The target is an ester cyclase from Actinomycetes.

Target sequence: MPDASITIEDSVEQGDTIWVRLRVQGTATGPFFGPPSGRRIDITLIDIARVVDGRIAEHWGVPDRFAILAQTGVLDHPNTSTE

Starting minibinder: MKLKLTINFPLEEDTTLEEVKEQFRSAFPDLKEQLKERGVTDSKVKAYLAAFAFAAIFFLKDFFNNQ

All structures and binding outcomes described here came from computational prediction, not from measurement.

## Round 1: positions 55 and 62

Two swaps went into the binder's second helix: A to Q at position 55 and D to L at position 62. A55 had rested against target L45, and D62 had formed a salt bridge with target R65.

The pair was predicted to be tolerated, with no real gain, so the starting design remained the running best. Q55 reached target L22 and L45 and hydrogen-bonded to D47, while L62 met target F33 and I68. These contacts may have merely offset the lost salt bridge.

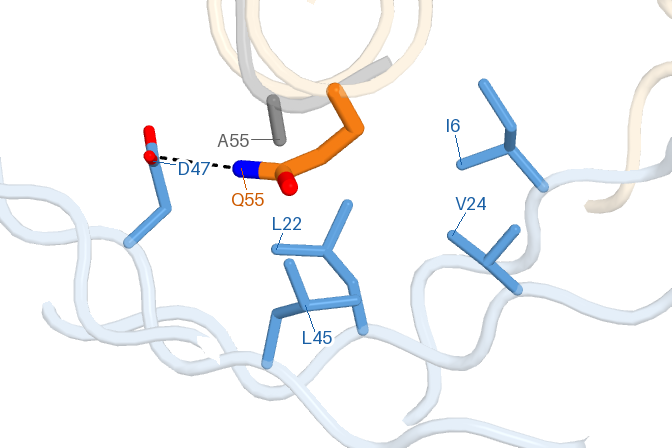
A to Q at position 55 near target L22, L45 and D47, with the old side chain gray, the new one orange and target residues blue. The close-ups each come from a single predicted structure, whose polar contacts are dashed; only those that persist from model to model count as bonds in the text.

## Round 2: position 5

The swap was L to I at position 5, in the binder's strand, where L5 had made a backbone hydrogen bond with target I8.

The modelled interface improved, making this the running best. I5 kept that bond. Elsewhere, binder L31 took over from F52 against target I8, and binder A47 met target I18. Beta-branched residues favor strands, so isoleucine may have steadied the pairing.

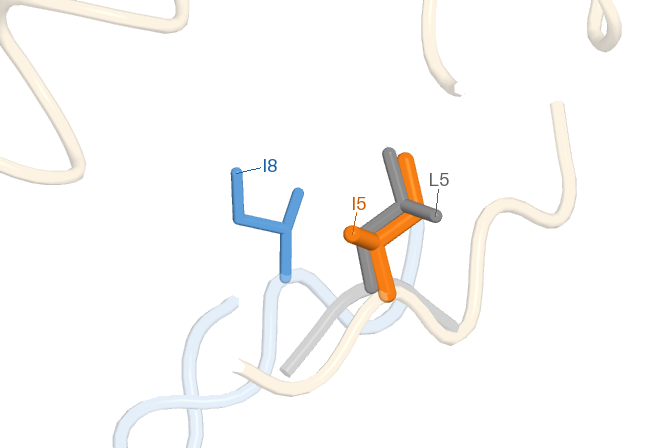
L to I at position 5, beside target I8.

## Round 3: position 2

Next came K to R at position 2, a loop residue that had only grazed target E9 and D10.

Predicted affinity was essentially unchanged, and the swap was not kept. R2 stayed just as peripheral, probably because one flexible positive side chain had replaced another.

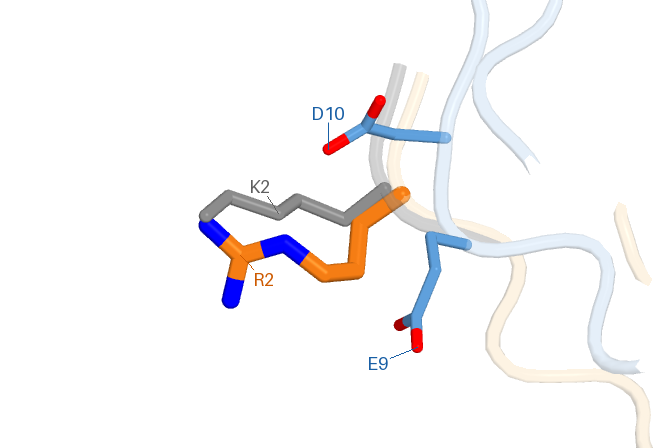
K to R at position 2, near target E9 and D10.

## Round 4: positions 44 and 62

The second helix received K to R at position 44 and D to L at position 62. K44 had touched target I18 and formed a salt bridge with E13. In the running best, D62 lay against target G30 and F32, hydrogen-bonding to the G30 backbone.

Together they were predicted to be advantageous, and both were carried forward. R44 retained lysine's contacts and added a hydrogen bond to the backbone of target G15, while L62 settled against target I43 and I68. Arginine offers more hydrogen-bond donors and leucine suits a nonpolar patch, so either could have contributed.

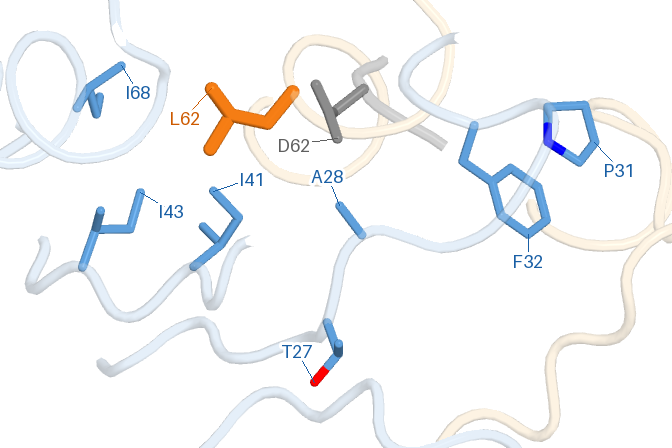
D to L at position 62, with target F32, I41, I43 and I68.

## Round 5: positions 11 and 55

This round paired L to V at position 11 with A to Y at position 55. Loop residue L11 had leaned on target A4, and A55 now sat against target I6.

The variant ranked worse and was dropped. V11 hardly reached the target. Y55 spread across target L22, L45, D47 and G61 and hydrogen-bonded to the V62 backbone, but binder F54 lost target L45. The large ring may have crowded the helix, though the shorter valine could also have been responsible.

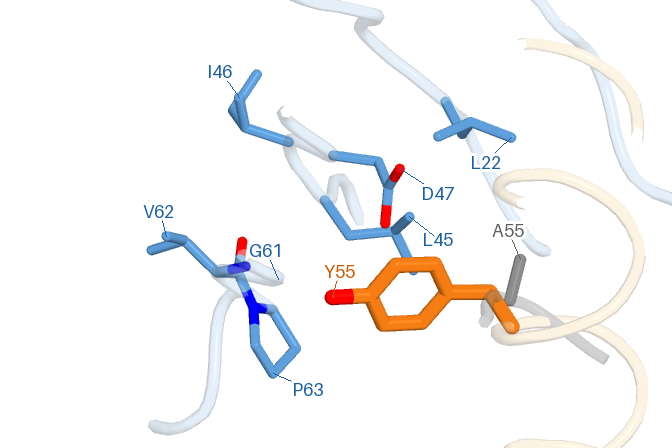
A to Y at position 55, among target L22, L45, D47, G61 and V62.

## Round 6: positions 3, 7, 44 and 63

The swaps were L to I at position 3, I to M at position 7, R to T at position 44 and F to H at position 63. L3 had touched target I8 and D10, and I7 had paired with the backbone of target I6. R44 had engaged target E13, G15 and I18, and F63 had lain against target G26, F33 and I41.

Predicted affinity was lower, so none was kept. I3 and M7 preserved their backbone bonds, but I3 lost target D10. T44 still hydrogen-bonded to target E13, without the salt bridge or the G15 bond, and H63 made almost no contact. Any of these losses could have mattered.

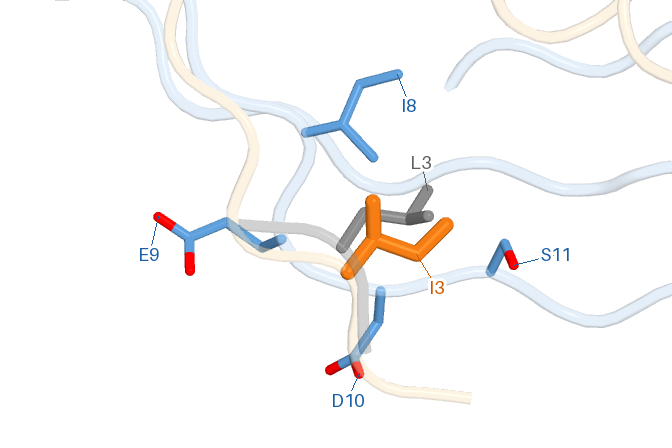
L to I at position 3, alongside target I8, E9 and D10.

## Round 7: positions 2 and 12

K to R at position 2 returned, with E to D at position 12. K2 had brushed target E9 and D10, and E12 had brushed target F32.

The design ranked about the same, leaving the running best in place. Both loop residues kept their charge and stayed at the fringe of the interface, which likely explained the indifference.

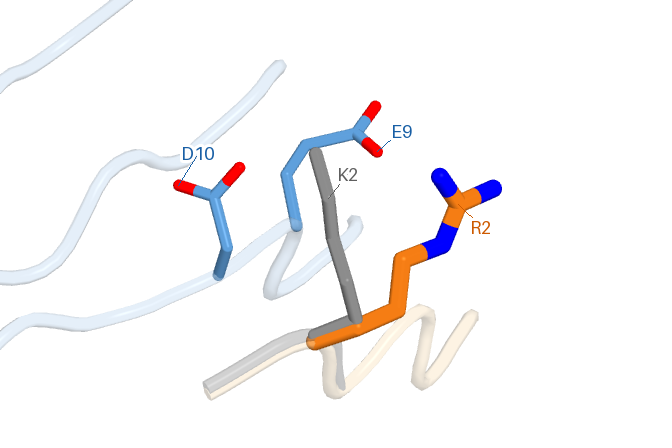
K to R at position 2, shown with target E9 and D10.

## Round 8: positions 2, 24, 58 and 63

This variant combined K to R at position 2, F to M at position 24, F to I at position 58 and F to H at position 63. K2 had been near target E9 and D10, and F24, in the first helix, had touched target I6. F58 had covered target I43, L45, P63 and I68, and F63 had met target G26, F33 and I41.

The set was predicted to stabilize the complex and became the running best. R2 now formed a salt bridge with target D10, despite the like charge of target R21 nearby. M24 scarcely reached target I6. I58 kept target L45 and P63, and binder F54 also gained P63. H63 hydrogen-bonded to the backbone of target T27 and, through its own backbone, to T29.

Smaller side chains may have let the helix seat differently. No swap could be credited alone, and histidine at 63 had also appeared in the weaker round 6 design.

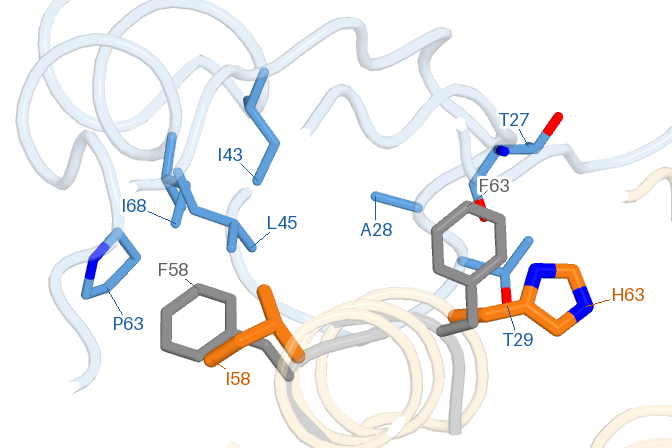
F to H at position 63 and F to I at position 58, with target T27, T29, L45 and P63.

## Round 9: position 59

The single swap was F to L at position 59, a helix residue that had rested on target A4 and V24.

It was predicted to be tolerated but brought no advantage and was not adopted. L59 kept both contacts and added target M1 and I6, while binder H63 lost its bond to target T27. Nonpolar character apparently mattered more here than an aromatic ring.

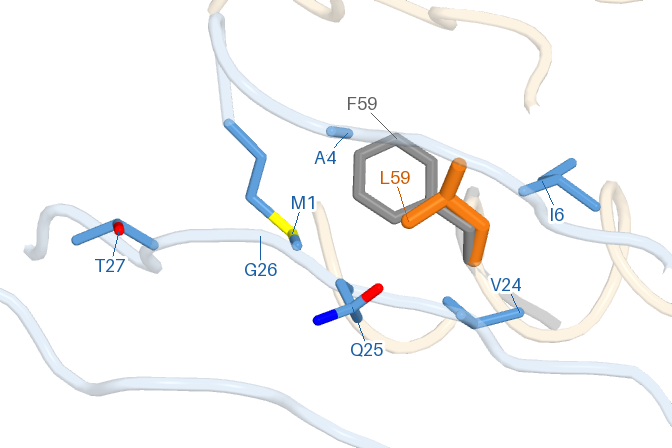
F to L at position 59, near target M1, A4, I6 and V24.

## Round 10: position 46

K to L at position 46 changed a helix residue that had only skimmed target G54 and I56.

The modelled interface deteriorated, and lysine stayed. L46 did pack against target R55 and I56, but binder Y48 lost its hydrogen bond to target E13, and binder L62 and H63 lost contacts too. The new packing may have tugged the helix away from better interactions.

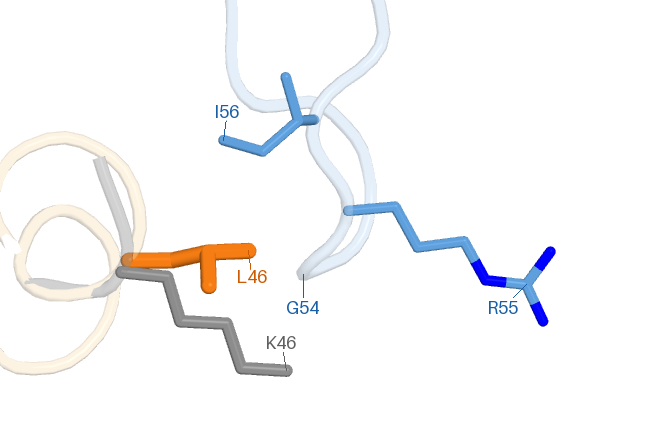
K to L at position 46, beside target G54, R55 and I56.

## Round 11: positions 3 and 4

The swaps were L to I at position 3 and K to D at position 4. Both old residues had hydrogen-bonded to the target backbone around E9. L3 had also touched target I8 and D10, and K4 had formed a salt bridge with E9.

Predicted affinity held level, and the running best stood. The backbone bonds survived and I3 added packing on target E9, while D4 gave up the salt bridge. This suggested that backbone pairing counted for more than the charge pair.

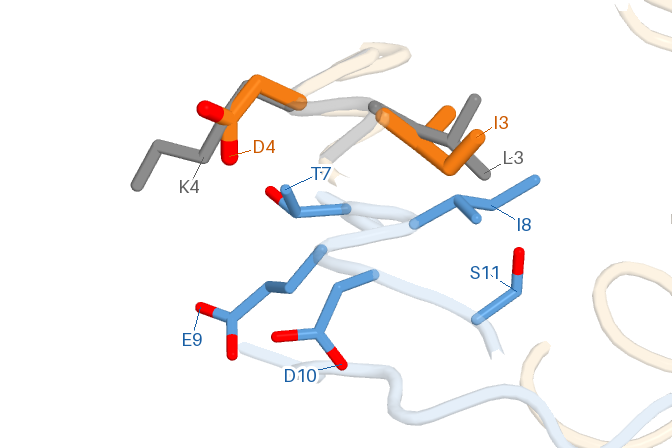
L to I at position 3 and K to D at position 4, along target I8, E9 and D10.

## Round 12: positions 11, 35, 47 and 52

This round made L to I at position 11, L to I at position 35, A to E at position 47 and F to Y at position 52. L11 and L35 had made only glancing contacts, whereas A47 had sat against target I18 and F52 against target I6.

The combination was predicted to be severely damaging and was discarded. No reliable binding arrangement emerged. Putting a charge and a hydroxyl against nonpolar residues was a plausible cause, though unproven.

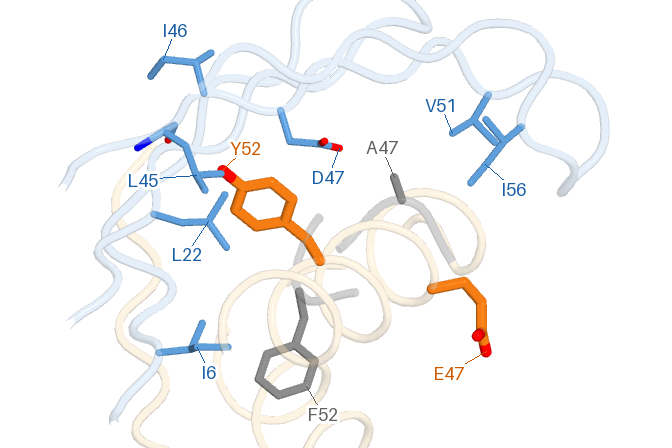
F to Y at position 52 and A to E at position 47, overlaid on the earlier design's pose with target I6, D47, V51 and I56.

## Round 13: positions 38 and 50

R to K at position 38 came with A to E at position 50. R38, in the first helix, had no consistent target contact, and A50 had lain just within reach of target D47, I56 and H59.

The design ranked far worse and was set aside. The binder shifted, with E50 against target I56 and K38 still making no steady contact. Glutamate was the likelier culprit, since it brought bulk and negative charge near target D47.

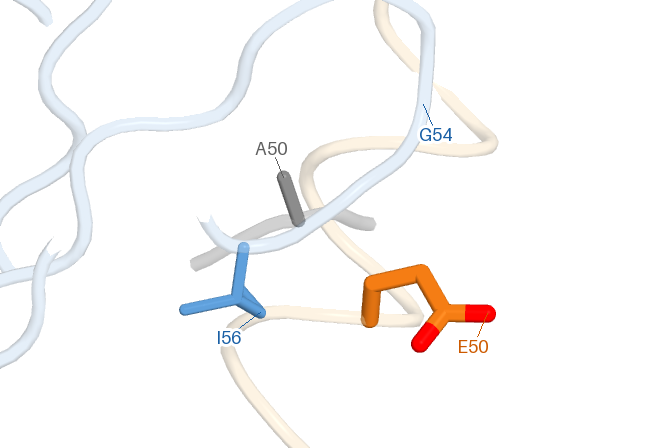
A to E at position 50 near target G54 and I56, with the old binder overlaid on the new pose.

## Round 14: positions 4 and 58

The swaps were K to D at position 4, removing the salt bridge partner of target E9, and I to F at position 58, where isoleucine had touched target L45 and P63.

Predicted affinity was much lower, and neither was kept. D4 retained its backbone bonds and F58 added target I68, but binder F54 lost target P63. Since D4 had been tolerated in round 11, suspicion fell on F58 or the combination. Earlier running bests had carried F58, however, and the contacts did not explain so large a drop.

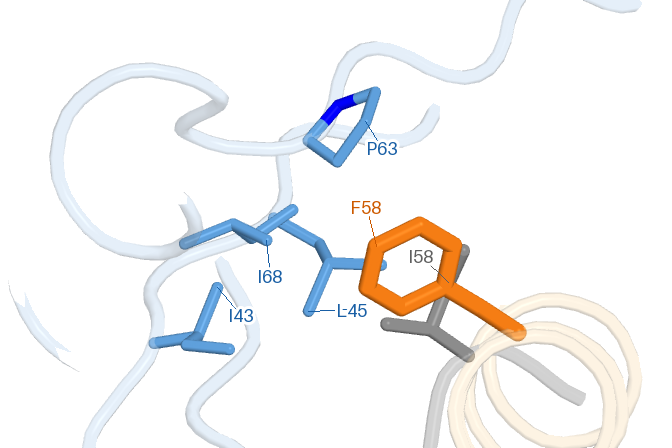
I to F at position 58, with target L45, P63 and I68.

## Round 15: positions 1, 31, 48 and 62

The binder received M to N at position 1, L to E at position 31, Y to K at position 48 and L to T at position 62. M1 had paired with the backbone of target S11, and L31 had touched target I8. Y48 had hydrogen-bonded to target S11 and E13 while covering I18 and V20, and L62 had packed against target I41 and I68.

These swaps were predicted to destabilize the complex greatly and were rejected. The binder could not be placed with confidence, perhaps because several nonpolar contacts had been made polar at once.

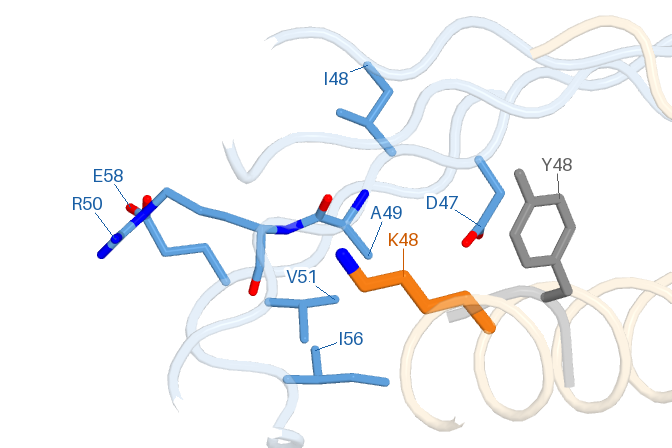
Y to K at position 48, overlaid on the earlier design's pose with target D47, A49, V51 and I56.

## Round 16: positions 3, 9, 55 and 65

The swaps were L to I at position 3, F to Y at position 9, A to P at position 55 and N to R at position 65. L3 had touched target I8 and D10, F9 target A4 and I6, A55 target I6, and N65 target G30 and P31.

The variant ranked far worse, gave no dependable pose and was not kept. Proline in mid-helix was the natural suspect because it breaks helical hydrogen bonding, but it was never tried alone.

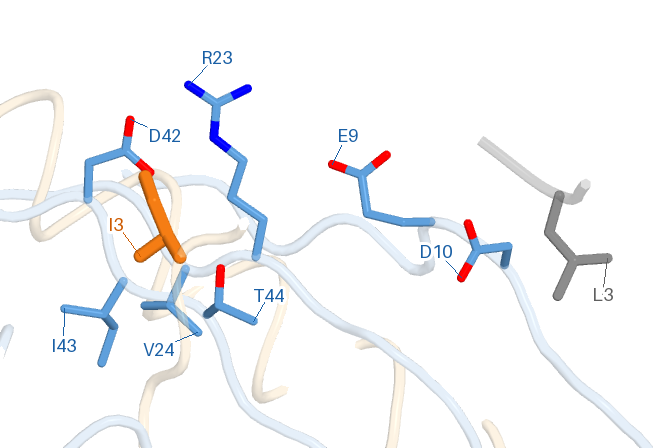
L to I at position 3, overlaid on the earlier design's pose with target E9, D10, R23 and V24.

## The overall best

The round 8 design was best, ranking far better than the start with a confidently predicted interface. It carried R2, I5, M24, R44, I58, L62 and H63.

Final sequence: MRLKITINFPLEEDTTLEEVKEQMRSAFPDLKEQLKERGVTDSRVKAYLAAFAFAAIIFLKLHFNNQ

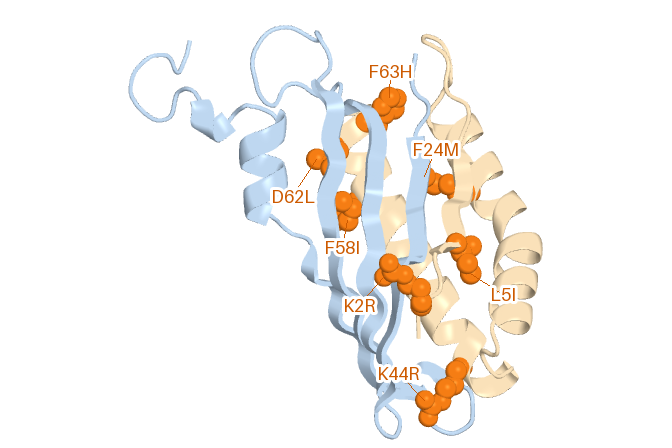
The final complex, with the target pale blue, the binder pale orange and side chains that differ from the start as orange spheres.

The predictions favored a binder strand paired with the target backbone from A4 to S11, with isoleucine at binder position 5 and F9 against target A4 and I6. Beside it, they favored a helix laying nonpolar side chains on the target's sheet: F52, F54, I58, F or L at 59, and L62, with alanines at 47, 50, 51 and 55. Polar anchors sat toward the ends, with R44 and Y48 at target E13, and H63 at target T27 and T29.

The modelled results argued against leucine at 46 and, less firmly because swaps were combined, against acidic residues at 31, 47 or 50, tyrosine or proline at 55, phenylalanine at 58 in the final setting, and replacing the aromatics at 48 or 52 with more polar residues.